Substitutions in a nanobody against a bacterial DUF1330 protein

The target was a bacterial DUF1330 domain-containing protein with the sequence: MNKGYWVVAYRSISDESALKTYGELAGAAIAANGGTLLVRTTGGLEVHEAGLKQRTVVVEFPSFEQAQRTYASDAYQAALRALGTAAERDFRIVEGVDQ

The starting nanobody had the sequence: ELQLVESGGGLVQAGGSLTVSCAASGSVDGIVLMGWSRQAPGKERELVAEIFSNGKLFYADTVKGRFTISRDNAKNTLYLQMNSLKPEDTAMYYCAAIQLLGNSWDSRTYWGQGTQVTVSG

Structure prediction before any mutation:
């Protein structure tokens, strides 16, 4: 079964307090649904072409379907309500390669 | 352990007003979200309103402009002021909270027992 991924590239952040509350709720939702945080920008970030020097997040899930279900879950939707318009993001849910 | 107890439900005529309350007790630290959901007979539970730890509010489209959520942090009590009530607002109203347990990757959701609101006419 191929893994599922959230690949999230931030474009801008306009409310740090809302982002913090989002992060708490989102972290809980991810953990409850078997997600593993692989990337959250800590220092190393190199940008080329149309890329932005902004927060980047990658989360791994046991399957593409689980990544989709986690996004749709009540817990994650509560996190999105906390986020509101505090950030603009390129949010992708993608299937990993066959192993 | 966090406990939630709703009160203030009852019978009210269409166009009337009612306030329901939710008292939080026990281990109240770490609450990041409190809110109200409702369930009418034969229907799925639906979100009504939420208040986040940073003070941000959310309302379902069906109640915007009529309902007001608020929290008294000193009393650890959540309120829902319901105005211009309609028969369609008839439901069991449930209080809920999400509490972080230590770090942000560990949380627990709590629900109250519900309080009945019946809107006649």
């Amino acid at each position: 079964m191929n893994k599922g991924y959230w690949v999230v590239a931030y474009r801008s952040i306009s409310d740090e307090s809302a982002l913090k509350t989002y992060g708490e709720l989102a972290g809980a939702a991810i953990a409850a649904n078997g997600g593993t945080l692989l990337v959250r920008t800590t220092g190393g970030l190199e940008v080329h072409e149309a890329g932005l020097k902004q927060r980047t997040v990658v989360v791994e899930f046991p399957s593409f379907e689980q990544a989709q279900r986690t996004y749709a879950s009540d817990a994650y939707q509560a996190a999105l309500r906390a986020l509101g318009t505090a950030a603009e993001r390129d949010f992708r849910i993608v299937e990993g390669v066959d192993q | 352990e966090l406990q939630l107890v709703e009160s203030g439900g009852g019978l009210v005529q269409a166009g009337g007003s009612l306030t329901v309350s939710c008292a939080a007790s026990g281990s109240v630290d770490g609450i990041v979200l409190m809110g109200w959901s409702r369930q009418a007979p034969g229907k799925e539970r639906e979100l009504v309103a939420e208040i986040f730890s940073n003070g941000k509010l959310f309302y379902a489209d069906t109640v915007k402009g009529r309902f007001t959520i608020s929290r008294d942090n000193a009393k650890n009590t959540l309120y829902l002021q319901m105005n211009s009530l309609k028969p369609e607002d008839t439901a069991m109203y449930y209080c809920a909270a999400i509490q972080l347990l230590g770090n942000s990757w560990d949380s627990r959701t709590y629900w109250g027992q519900g309080t009945q609101v019946t809107v006649s006419g």

None of these binders was made or assayed; all structures and binding effects are predictions.

The first design carried Trp105Leu in the binder's CDR3 (numbered sequentially along the chain), where tryptophan lay against the target's Gly27, Ile30, Ala31 and Leu37. Benchmarked against the starting nanobody, it ranked about equally for predicted binding and was not kept. Leucine retained only Gly27 and Ala31, suggesting that the ring's longer reach added little.

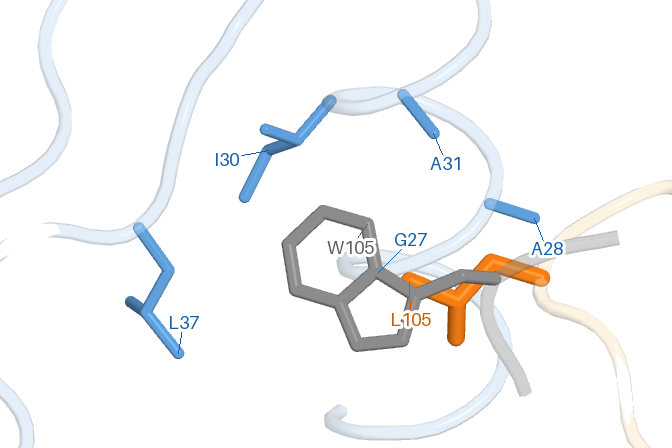
Trp105Leu near target Gly27, Ala28, Ile30, Ala31 and Leu37, with the old side chain gray, the new orange and the target blue. Here and below, any dashes link polar atoms that lie close in one sampled model; the discussion ignores those that don't recur across predictions.

Glu50Met + Asn54Lys altered CDR2, where Glu50 formed a salt bridge with target Arg81 and Asn54 grazed target Ser17, Ala18 and Thr21. The pair amounted to a large downgrade in predicted binding. No reliable complex emerged. Loss of the salt bridge was a plausible cause, but either substitution could have been responsible.

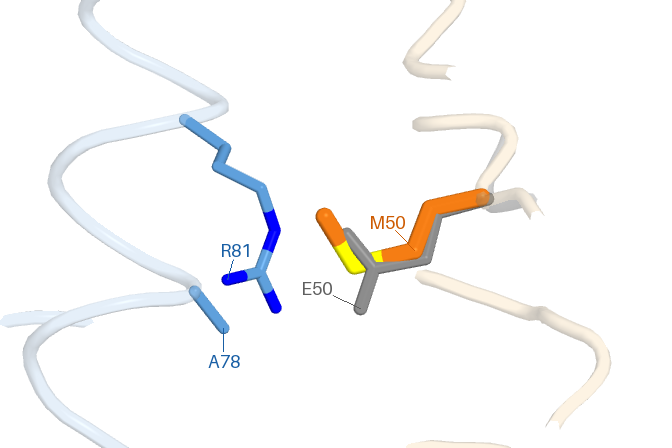
Glu50Met, overlaid on the earlier pose, with target Ala78 and Arg81.

Ser107Gly removed a CDR3 side chain that brushed target Ala28. On this prediction, it would leave binding essentially no different. The faint contact persisted, so the hydroxyl seemed dispensable.

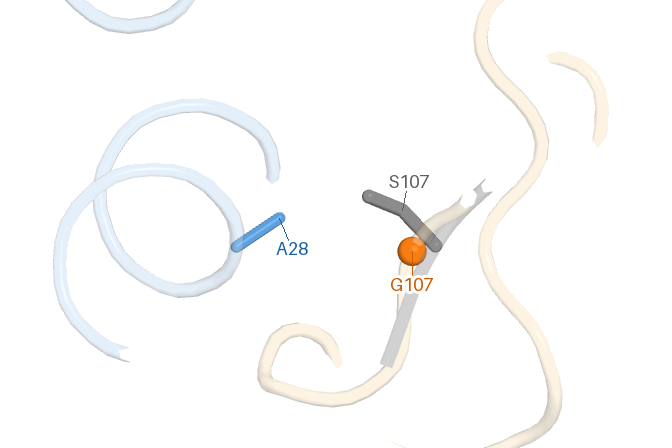
Ser107Gly beside target Ala28.

Trp105Val again replaced the ring covering target Gly27, Ile30, Ala31 and Leu37. Against the running best, it ranked about level for computed binding. Valine only skimmed target Gly27, Ala28 and Ala31, further evidence that close packing there mattered little.

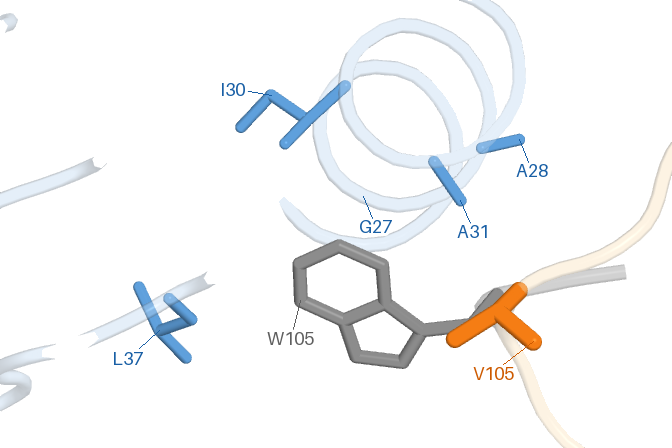
Trp105Val with target Gly27, Ala28, Ile30, Ala31 and Leu37.

Asn54Val changed only the CDR2 asparagine bordering target Ser17, Ala18 and Thr21. It was a severe downgrade to modelled binding, and the nanobody could not be placed with confidence. Such light contacts did not explain the loss; perhaps the loop needed a backbone shape that asparagine adopts more readily than branched valine.

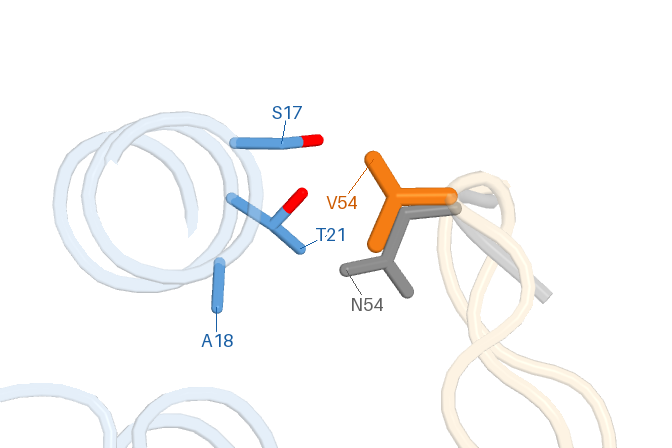
Asn54Val with target Ser17, Ala18 and Thr21.

Ile98Thr put a smaller, polar residue where CDR3 rested on target Leu25. Binding was predicted to stay much the same. Threonine scarcely reached Leu25, which may have been adequately covered by the binder's Val32 and Phe52.

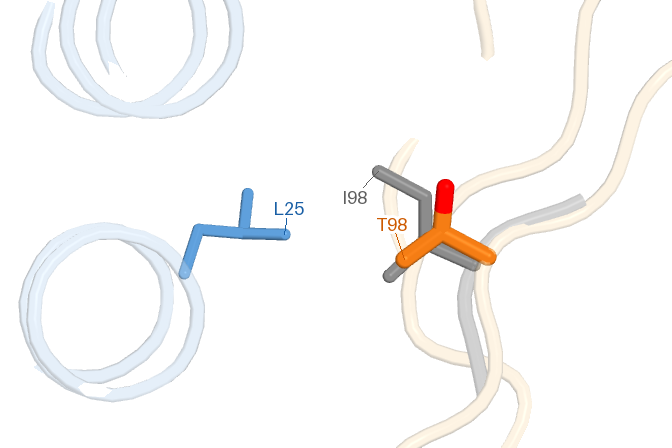
Ile98Thr beside target Leu25.

Phe58Trp enlarged a CDR2 ring lying against target Arg81. Compared with the running best, this design ranked higher for predicted binding and took its place. Tryptophan met the same arginine, and its broader, electron-rich ring probably made a better surface for the positively charged side chain.

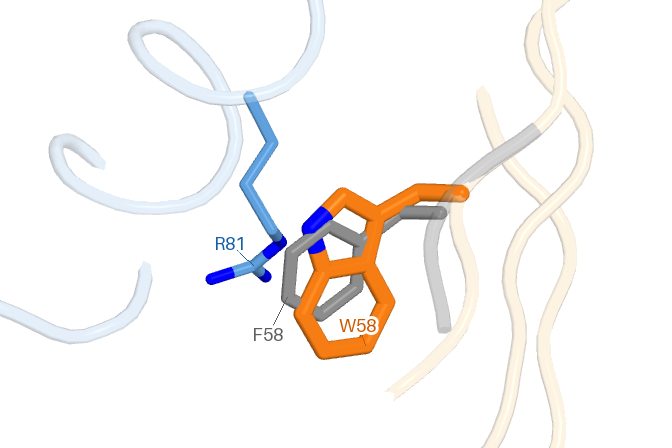
Phe58Trp beside target Arg81.

Asp106Gln neutralized a CDR3 residue with no lasting target contact. It counted as an upgrade to computed binding and was carried forward. Glutamine made no stable contact either, while the binder's Trp105 lost its packing against target Ile30 and Leu37. The contacts left the gain unexplained, though altered loop shape or charge may have contributed.

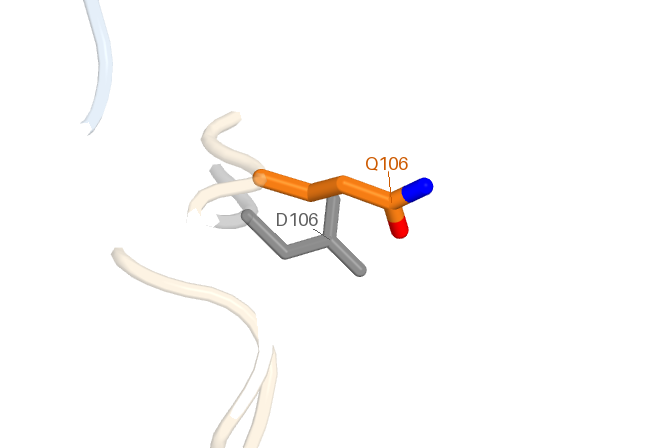
Asp106Gln, with no target residue near enough to draw.

Asn54Asp replaced the CDR2 amide, which by now formed a hydrogen bond to target Ser17. As modelled, it would make binding neither clearly stronger nor weaker. Aspartate lost the bond and lightly touched target Ser17, Ala18 and Thr21. Set beside the valine result, this suggested that an asparagine-like shape or polarity mattered more than the bond.

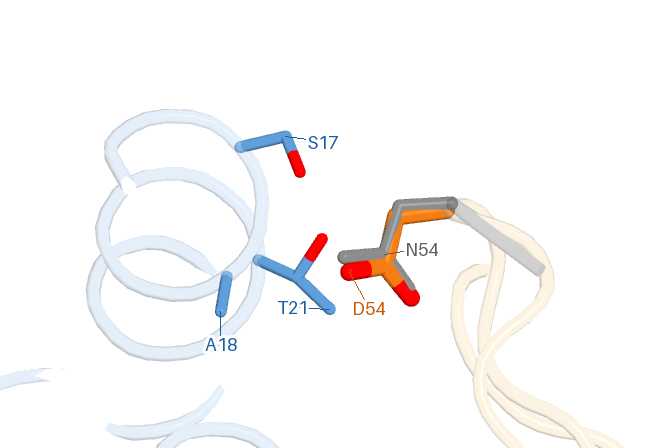
Asn54Asp with target Ser17, Ala18 and Thr21.

Phe52Ile + Ser107Arg changed a CDR2 ring seated among target Thr21, Leu25, Arg81 and Ala82, along with the CDR3 serine near target Ala28. The design ranked far below the running best for predicted binding and gave no trustworthy pose. Removing the ring or crowding the helix with arginine might each have done the damage.

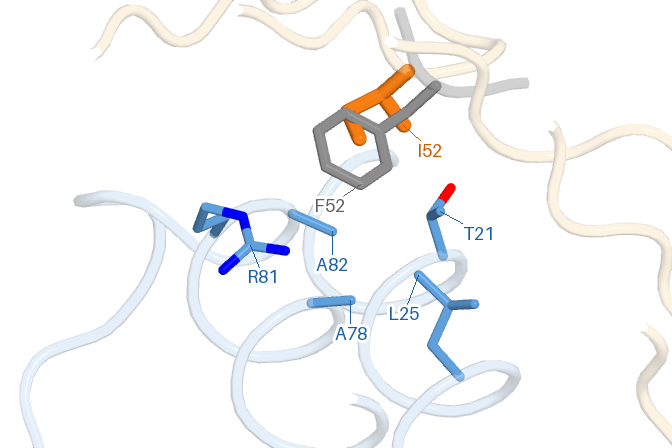
Phe52Ile with target Thr21, Leu25, Ala78, Arg81 and Ala82.

Ser53Arg lengthened a CDR2 residue at the fringe of target Thr21 and Glu24. It was effectively neutral for predicted binding and was not adopted. Arginine formed a salt bridge with Glu24, but the cost of shedding water and ordering a flexible side chain may have cancelled the benefit.

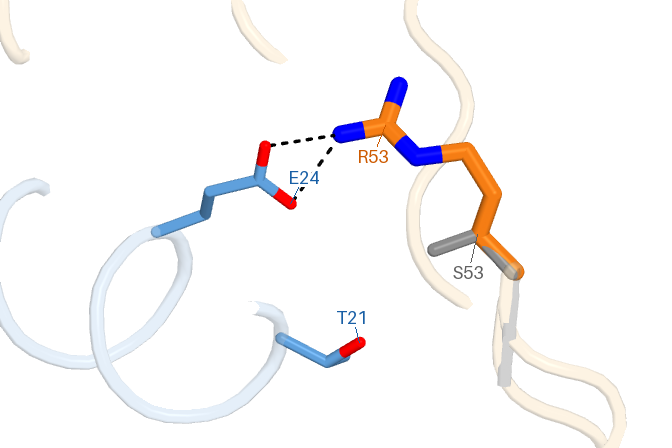
Ser53Arg with target Thr21 and Glu24.

Glu50Lys + Ser107Trp reversed the CDR2 charge paired with target Arg81 and added bulk where CDR3 grazed target Ala28. On this prediction, the pair would make binding much weaker. No dependable arrangement was found. Repulsion between lysine and Arg81 was a likely factor, although tryptophan's effect could not be separated from it.

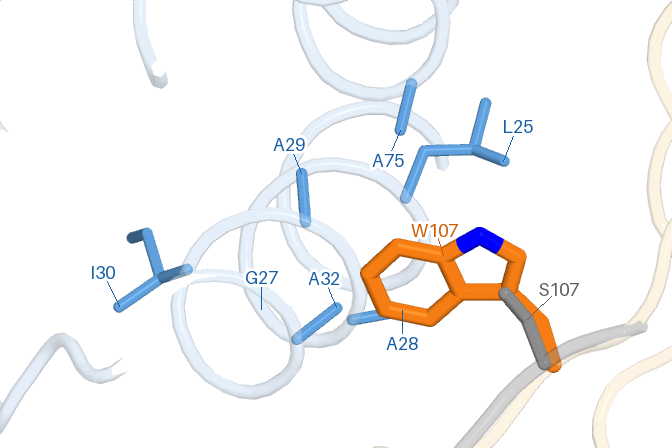
Ser107Trp, overlaid on the earlier pose, with target Leu25, Gly27, Ala28, Ala29, Ile30, Ala32 and Ala75.

Val32Ile + Ser107Ala extended a CDR1 residue touching target Leu25 and trimmed the CDR3 serine beside target Ala28. Benchmarked against the running best, the design ranked higher for modelled binding, and both substitutions were kept. Isoleucine reached target Thr21 and Glu24 as well as Leu25, while alanine still only brushed Ala28. Fuller packing against the helix was a reasonable explanation, but neither substitution was tried alone.

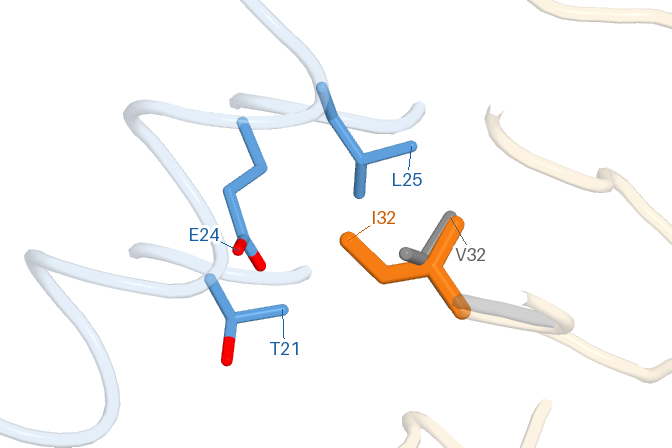
Val32Ile with target Thr21, Glu24 and Leu25.

Phe52Asp exchanged the CDR2 ring spanning target Thr21, Leu25, Arg81 and Ala82 for a short acid. It was a downgrade to expected binding. Aspartate held only Thr21, and the binder's Ile32 and Leu47 lost their packing against Thr21 and Arg81, respectively. Binder Leu33 gained contact with Leu25, and binder Asn54 settled against target Ser17, shifting its hydrogen bond to that residue's backbone. These adjustments apparently could not replace a large nonpolar ring.

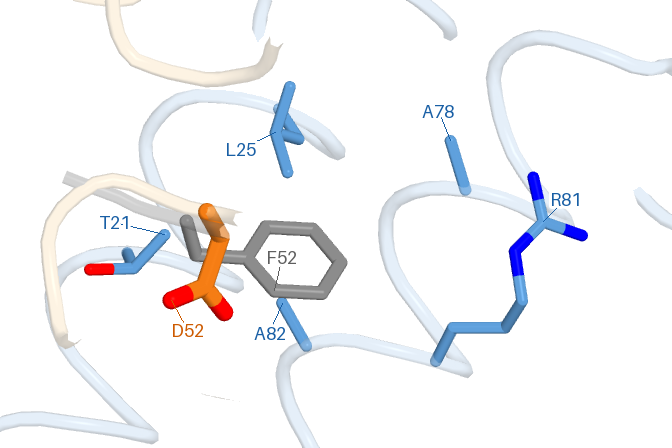
Phe52Asp with target Thr21, Leu25, Ala78, Arg81 and Ala82.

Trp105Asp placed an acid where the CDR3 tryptophan now leaned on target Glu24 and Gly27. By this calculation, binding would be about the same. Aspartate sat against target Ala31 instead, and tolerance of even a charge suggested a peripheral position open to water.

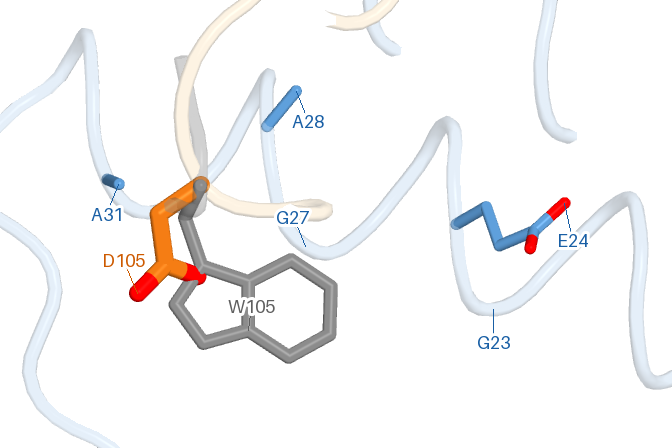
Trp105Asp with target Gly23, Glu24, Gly27, Ala28 and Ala31.

Ser53Leu replaced the CDR2 serine, then in marginal contact with target Thr21. The design ranked below the running best for predicted binding. Leucine found no consistent partner on the target. Since arginine had been tolerated earlier, the cause was more plausibly lost polarity or awkward shape than size alone.

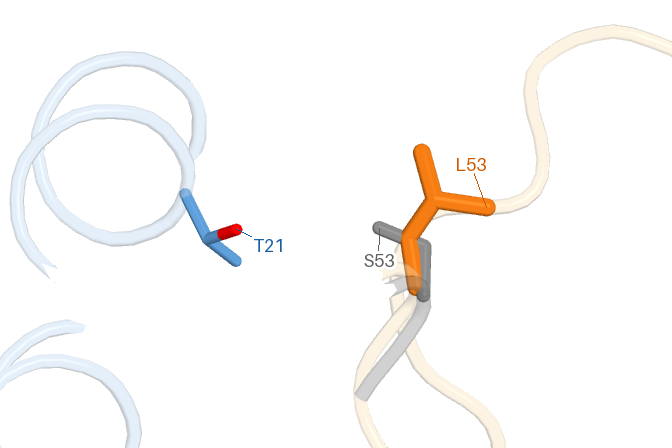
Ser53Leu beside target Thr21.

Leu57Thr altered a CDR2 residue that made no persistent target contact. It came out as roughly neutral for computed binding. Threonine also stayed unengaged, while the neighboring binder residue Lys56 left target Ala82, forming a salt bridge with target Asp15 and resting on target Ala18. The exchange appeared to be an even one.

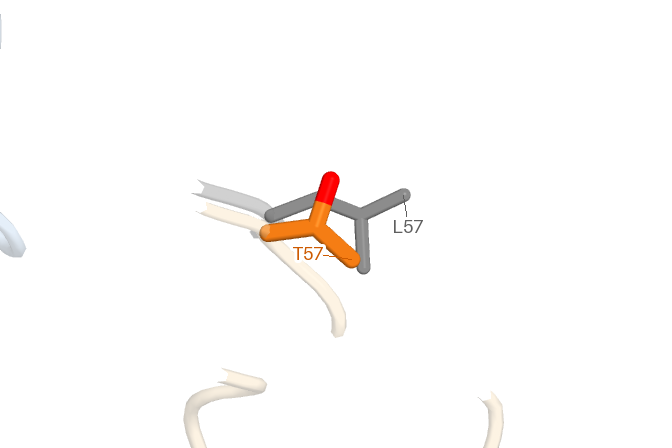
Leu57Thr, with no target residue near enough to draw.

Trp105Phe reduced the CDR3 ring lying over target Glu24 and Gly27. On this prediction, it would make little difference to binding, and tryptophan stayed. Phenylalanine kept only Gly27, again implying that this position bore little load.

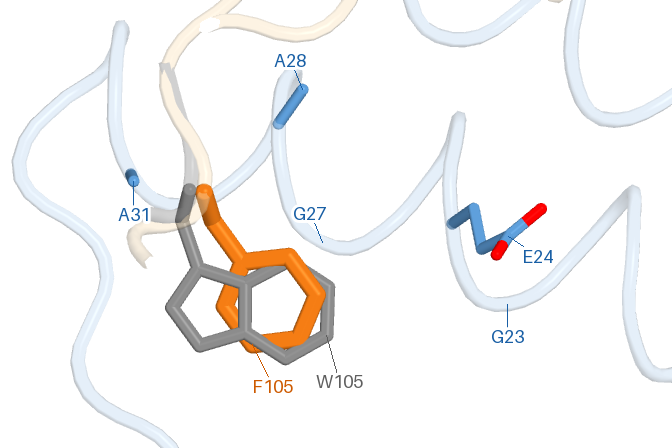
Trp105Phe with target Gly23, Glu24, Gly27, Ala28 and Ala31.

The best design overall carried Val32Ile + Phe58Trp + Asp106Gln + Ser107Ala. It ranked far above the start for predicted binding, with a confidently modelled interface. Its sequence was: ELQLVESGGGLVQAGGSLTVSCAASGSVDGIILMGWSRQAPGKERELVAEIFSNGKLWYADTVKGRFTISRDNAKNTLYLQMNSLKPEDTAMYYCAAIQLLGNSWQARTYWGQGTQVTVSG

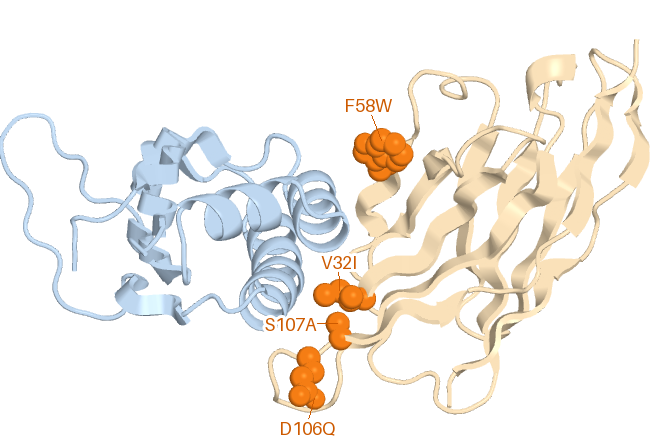
The final complex, with the target pale blue, the binder pale orange and the substituted side chains as orange spheres.

The predictions favored a binder that gripped two helical patches of the target, one around Arg81 and Ala82, the other around Thr21, Glu24 and Leu25. Arg81 was best served by an acid at binder position 50 and a broad aromatic ring at 58, with framework Leu47 alongside. The binder's Phe52 bridged both patches, and Ile32, which arrived together with Ala107, covered the second. Binder position 54 suited asparagine or aspartate, 53 suited a polar residue, and 106 did better with glutamine than aspartate despite lacking a steady contact.

The substitutions to avoid, on these predictions, were aspartate at binder position 52, leucine at 53 and valine at 54. Replacing Glu50 or putting a bulky residue at 107 also looked risky, although both were seen only in paired substitutions. Position 105 accepted every replacement tried, 57 and 98 accepted threonine, and new salt bridges to target Glu24 or Asp15 brought no predicted gain.